Scientist: The target is a ribosomal subunit interface protein from Pseudobdellovibrionaceae, or possibly one domain of it.

Target sequence: MIGATEGVSMDKLQIIWGDLERTEAIESHIFERAEKILSFSPKATNLVVNLKTINNTASAGVNTFAVNVELRLPNHQDVRAEKTGEDVYRLMTDAQHAILTQVKSKKEQHLI

Starting minibinder: SAYFNPSKEQLREAKRITVEGIKAGLSKKEIRSLLLAFFIANGNIPEKEEDPKYREYELVEIDLMIDKYEEEL

Modelled complex:
Amino acid sequence: MIGATEGVSMDKLQIIWGDLERTEAIESHIFERAEKILSFSPKATNLVVNLKTINNTASAGVNTFAVNVELRLPNHQDVRAEKTGEDVYRLMTDAQHAILTQVKSKKEQHLI
Amino acid sequence: SAYFNPSKEQLREAKRITVEGIKAGLSKKEIRSLLLAFFIANGNIPEKEEDPKYREYELVEIDLMIDKYEEEL
């Protein structure tokens, strides 16, 4: 974790599992990525992580996932990222990076 | 791993480097260089990234650290 995160409250995080199996491994990964996002976004009101499986019958036994992340910020400064692919861990990590890039950009513009 | 996971101790040191740099009048660019070097030396960031996108992500996080530590002053 980025360690300026002492006291980061995870009450703002909501995980919508969809049809994905909820496992401790996936949940822990999401918590770690979410904690990093929240540590840099203290004014955020909500962080929503939405998970779903995309039609695996058409993929001949290969699962494709979608991870959608929404960080709700005051004054309509919400940021979003959606990633699709075969590795849900990588998707959440990539989404976290996309969210942080947008947060940095908004801070440079003095929007947040 | 994901991939840039400094320990609590390393993050406390990163904050100290940042705060001391600010007090010494260093620019954000200079502090960013110090933090990058610190995290490379500690093994948190590889000296050479095969995909330049990952260096960009690391620098975004470092910039956000600097902003955060400045706000905490």

Colleague: All structures and binding effects here are predictions, and experiments might show something different.

Scientist: What does K68F do? The binder's K68, in helix 3, rests against the target's F40.

Colleague: It scores level with the parent sequence, which stays. The binder shifts, and F68 meets the target's I2 and G3 instead, apparently an even trade.

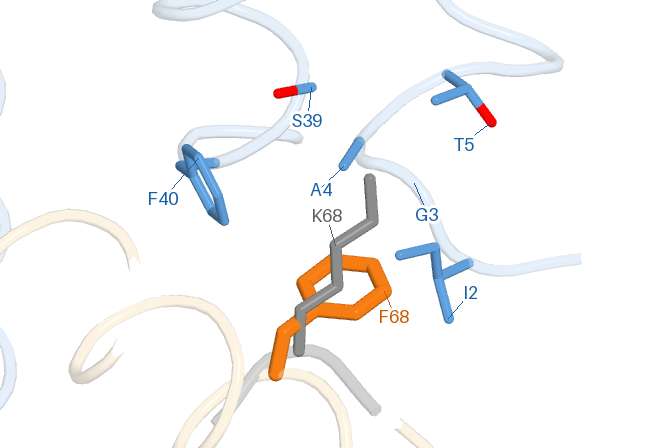
K68F near the target's I2, G3 and F40, with the old side chain gray, the new one orange and target residues blue. Only one of the repeated predictions is pictured each time, with dashes for its possible hydrogen bonds; the description keeps to bonds found in a majority of the models.

Scientist: And M65F? That methionine, also in helix 3, touches the target's I2 and F40.

Colleague: The mutation is predicted to be harmful. F65 keeps F40 but loses I2, perhaps because a rigid ring adapts less readily than a flexible methionine.

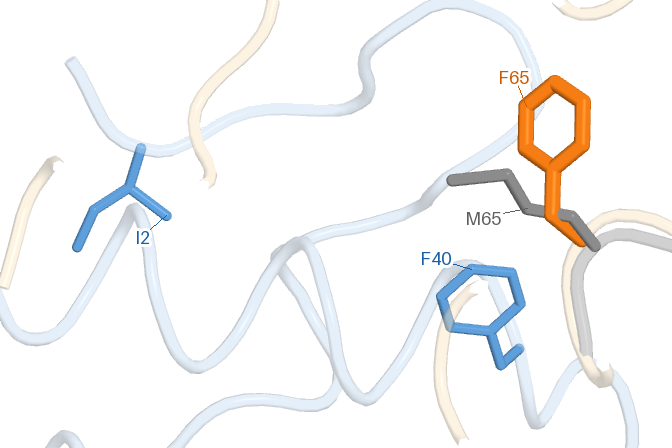
M65F with the target's I2 and F40.

Scientist: Suppose we combine F4S, Y57A, L64E and Y69F. The backbone of loop residue F4 hydrogen-bonds to the target's K36. In helix 3, Y57 touches the target's H97, L64 lies against F40, L100, K104 and K107, and Y69 has no lasting partner.

Colleague: This candidate scores far below the parent sequence, with no reliable placement on the target. Burying a charge at position 64 could be costly, but any of the mutations may contribute.

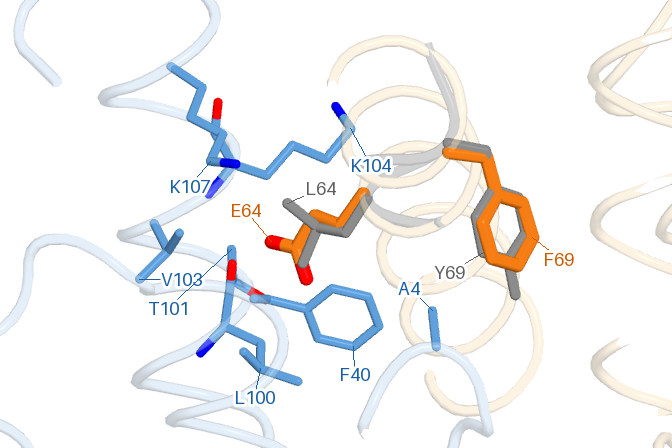
L64E and Y69F overlaid on the earlier pose, near the target's F40, L100, K104 and K107.

Scientist: How about E61D? In helix 3, E61 lies against the target's K36 and L100 and forms a salt bridge with K36.

Colleague: It scores below the parent sequence. Aspartate keeps the salt bridge but loses the packing, suggesting that glutamate's extra carbon matters alongside its charge.

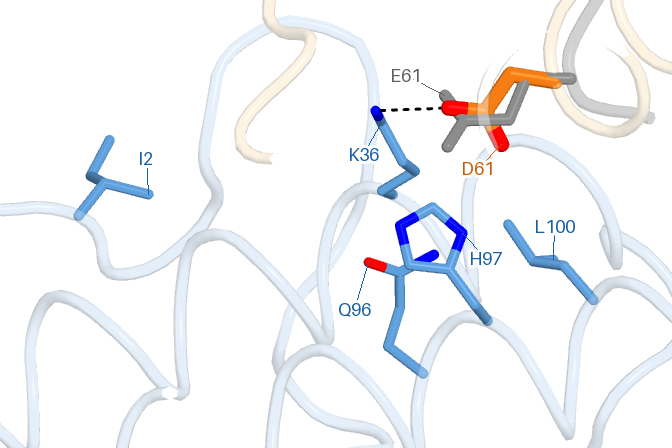
E61D with the target's K36, H97 and L100.

Scientist: What if E61D comes with L11K, V60L and E72L? L11, in helix 1, touches the target's I2. In helix 3, V60 meets the target's L100 and K104, while E72 has no steady contact.

Colleague: The prediction is very harmful. L60 additionally reaches the target's H97 and T101, but K11 loses I2, L72 finds no partner, and D61 keeps only its salt bridge. The pose shifts, breaking the bridge from the binder's D63 to the target's K104. E61D hurts alone, but the others' shares are unknown.

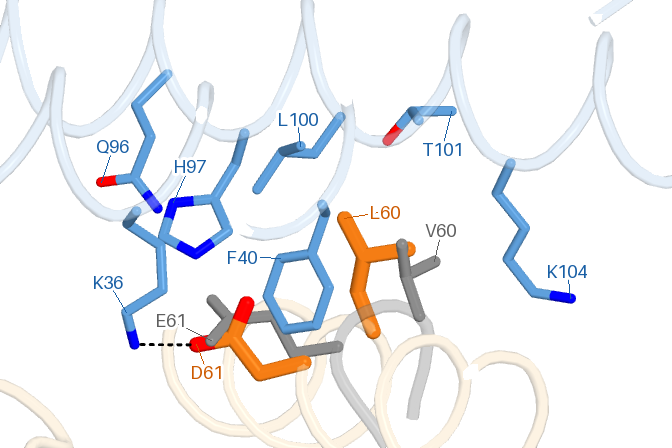
E61D and V60L near the target's K36, H97, L100, T101 and K104.

Scientist: Does Y57Q matter, given that the tyrosine leans on the target's H97?

Colleague: It is predicted to be harmless, without displacing the parent sequence. Glutamine still lies against H97 and adds a hydrogen bond to it, so an aromatic ring seems optional here.

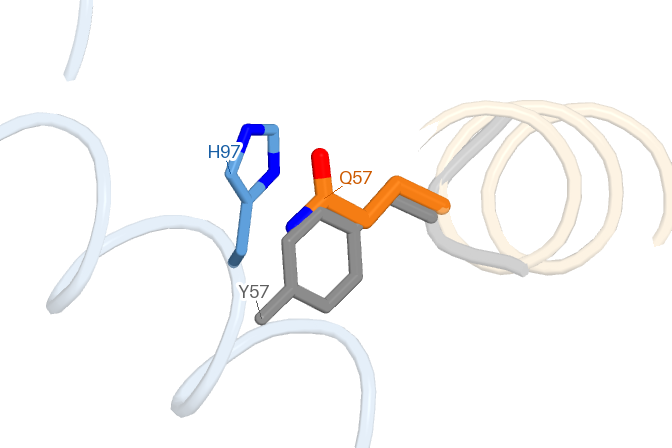
Y57Q with the target's H97.

Scientist: What about P6S? This loop proline only grazes the target's M1.

Colleague: That candidate scores below the parent sequence. S6 has no stable contact, the binder moves, and its F4 loses the hydrogen bond to the target's K36. Proline's stiffness may hold the loop in position.

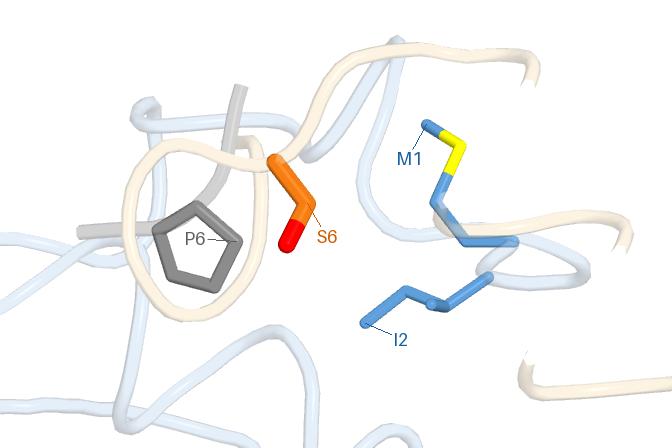
P6S near the target's M1 and I2.

Scientist: Take K68R, replacing the lysine beside the target's F40.

Colleague: The score hardly changes, so the parent sequence stays. In a shifted pose, arginine keeps F40 and hydrogen-bonds to the backbone of the target's S39. The position appears tolerant of different large side chains.

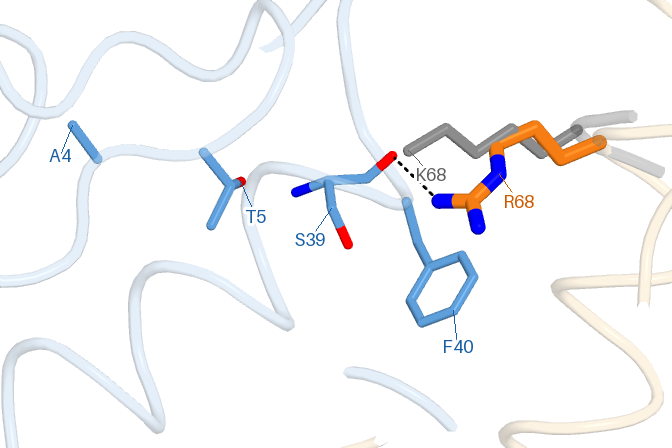
K68R with the target's S39 and F40.

Scientist: And Y3S? That loop tyrosine rests on the target's T93.

Colleague: It scores above the parent sequence and takes its place. S3 has no steady contact, but the binder's K53 gains a salt bridge to the target's D94, Y57 hydrogen-bonds to D94, and E61 to H97. The same bonds appear with K68F, which brings no gain, so they don't fully explain this.

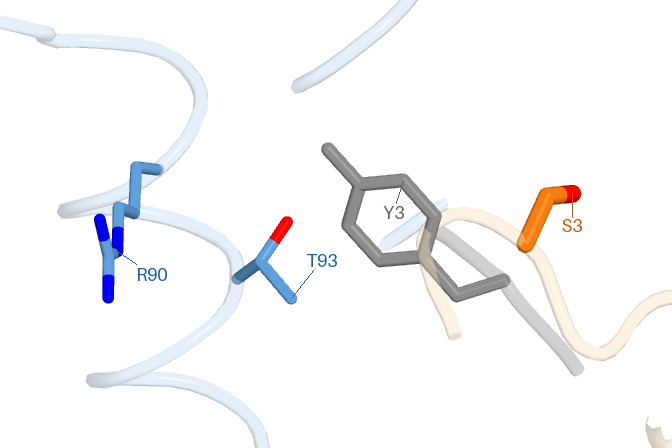
Y3S near the target's R90 and T93.

Scientist: Consider N5W, E9L, K53E and L64M together. Loop residue N5 brushes the target's K36, and E9 in helix 1 has no regular partner. K53, in helix 3, pairs with the target's D94 near the like-charged R90, while L64 touches F40, L100, K104 and K107.

Colleague: They score far below the parent sequence. W5 lies against the target's E32 and K36, L9 stays unengaged, E53 pairs with R90, and M64 trades K107 for V103. Meanwhile the binder's V60 leaves the target's L100 and K104, and its K8 loses a salt bridge to the target's E6. Those losses may outweigh the gains, though no single mutation can be blamed.

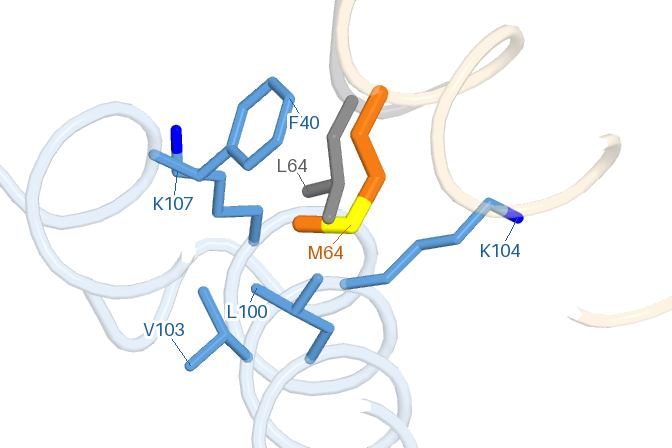
L64M with the target's F40, L100, V103, K104 and K107.

Scientist: What happens with E61L? The glutamate now touches the target's K36, H97 and L100, with a salt bridge to K36 and a hydrogen bond to H97.

Colleague: It is predicted to be very harmful. Leucine can make neither bond and only skims the target's K36, F40 and L100 as the pose shifts. Taken with E61D, this suggests the site needs both charge and reach.

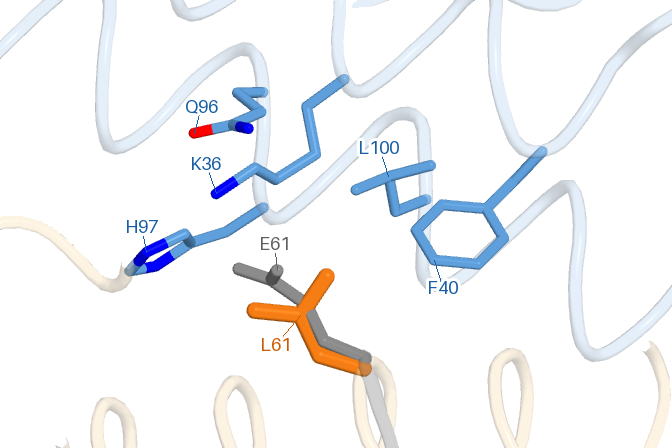
E61L with the target's K36, F40, H97 and L100.

Scientist: And L64W, at the leucine among the target's F40, L100, K104 and K107?

Colleague: The candidate falls far below the parent sequence, and no trustworthy pose emerges. Tryptophan is probably too bulky for the space that leucine fills.

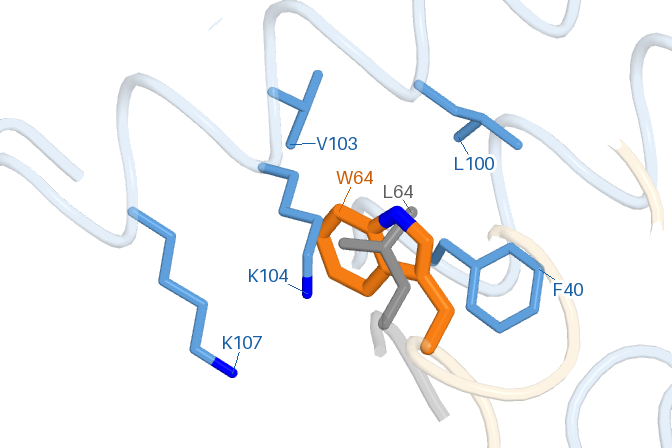
L64W with the target's F40, L100, V103, K104 and K107.

Scientist: How does F4Y fare? F4 bonds to the target's K36 through its backbone.

Colleague: The predicted effect is harmful. Y4 loses that bond and only grazes the target's M1, while the binder shifts and its M65 leaves the target's F40. The added hydroxyl may reposition the loop, which would let a side chain disturb a backbone bond.

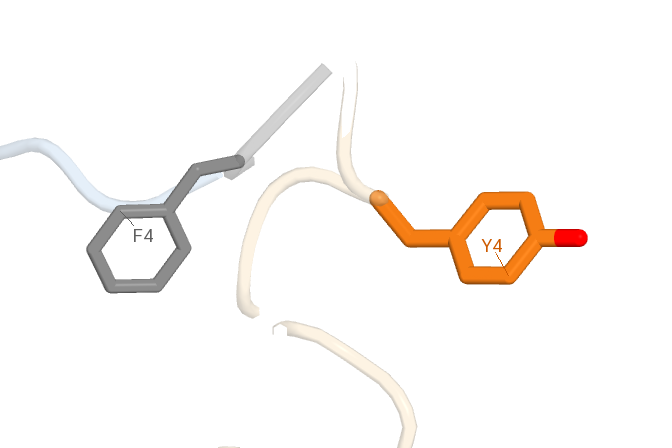
F4Y with the old binder overlaid on the new pose, and no target residue near enough to draw.

Scientist: What about K8R, L11G, V60A and E61D? In helix 1, K8 forms a salt bridge with the target's E6, and L11 now touches A4. V60 meets the target's L100 and K104, and E61 engages K36, H97 and L100.

Colleague: Together they score far below the parent sequence, leaving the binder's placement uncertain. Shortening several contact residues plausibly removes too much packing, and glycine can weaken a helix, but the effects can't be separated.

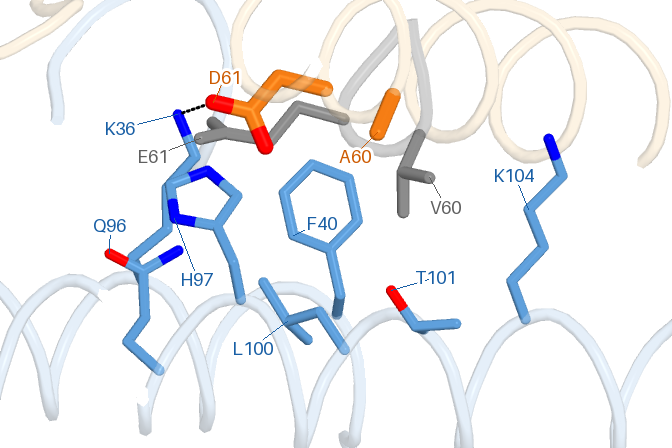
E61D and V60A near the target's K36, H97, L100 and K104.

Scientist: What does D67L do? This helix 3 aspartate makes only glancing contact with the target's K107.

Colleague: It is predicted to be helpful and becomes the parent sequence. Leucine settles against K107, probably using the lysine's hydrocarbon stem as a nonpolar surface. The gain comes despite the binder's K8 losing its bridge to the target's E6, and V60 losing contact with K104.

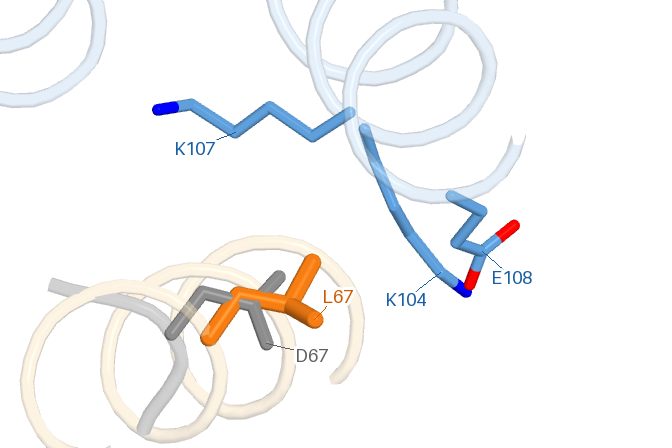
D67L with the target's K104, K107 and E108.

Scientist: Suppose we add S3Y, E9A, Q10D and K68F. In this parent sequence, S3 hydrogen-bonds to the target's R33, E9 and Q10 in helix 1 have no steady partners, and K68 just brushes the target's S39.

Colleague: The combination scores above the parent sequence and is carried forward. Y3, A9 and D10 make no lasting contacts, while F68 nestles against the target's I2, F40, P42 and K107. The binder's N5, K8 and L11 also gain contacts with the target's T5, A4 and M1, respectively. The ring's packing may help, but K68F alone was neutral earlier, so the credit belongs to the group.

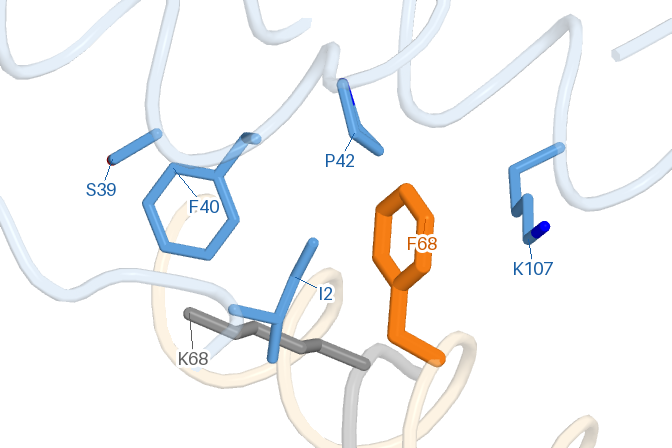
K68F with the target's I2, F40, P42 and K107.

Scientist: And R32V? The binder's R32, in helix 2, sits near the target's K104, another positive charge.

Colleague: It scores about the same, and the parent sequence is retained. Valine removes the like-charge pairing and makes no steady contact, so any repulsion was probably minor.

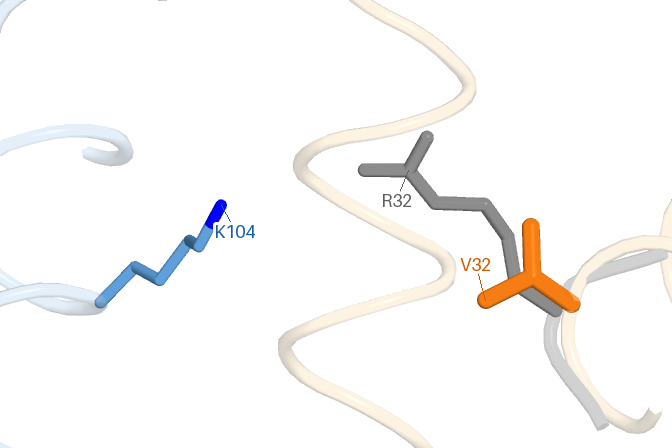
R32V near the target's K104.

Scientist: Which design comes out best overall?

Colleague: The one carrying E9A, Q10D, D67L and K68F, with position 3 back to tyrosine. It scores far above the start, with a confidently predicted interface.

Final sequence: SAYFNPSKADLREAKRITVEGIKAGLSKKEIRSLLLAFFIANGNIPEKEEDPKYREYELVEIDLMILFYEEEL

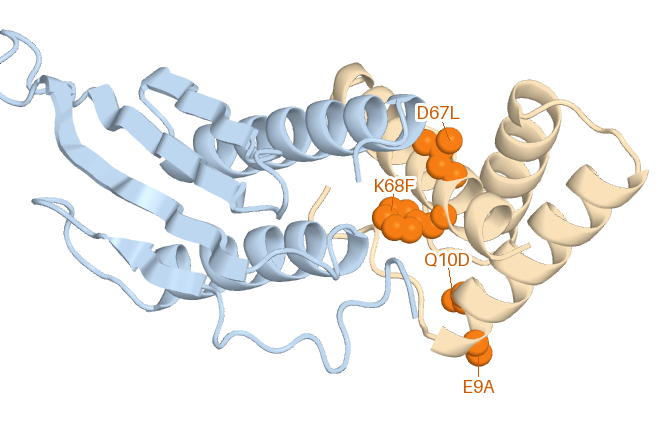
The final complex, with the target pale blue, the binder pale orange and side chains that differ from the start as orange spheres.

Scientist: So what does this target want from a binder?

Colleague: The predictions favor a helix 3 that lays fitted nonpolar side chains, V60, L64, M65 and L67, along the target's F40, L100 and the stems of K104 and K107. F68 extends that patch in the best design. Position 61 favors glutamate, which both packs and pairs with the target's K36, while 57 accepts tyrosine or glutamine against H97. Around these, the binder's D51, K53, D63 and E71 form salt bridges with the target's R90, D94, K104 and K107, respectively, though none is tested alone.

The predictions also favor keeping the binder's F4 and P6, which seem to position the loop beside the target's K36. They argue against shortening or neutralizing E61, and against tryptophan at 64 or phenylalanine at 65.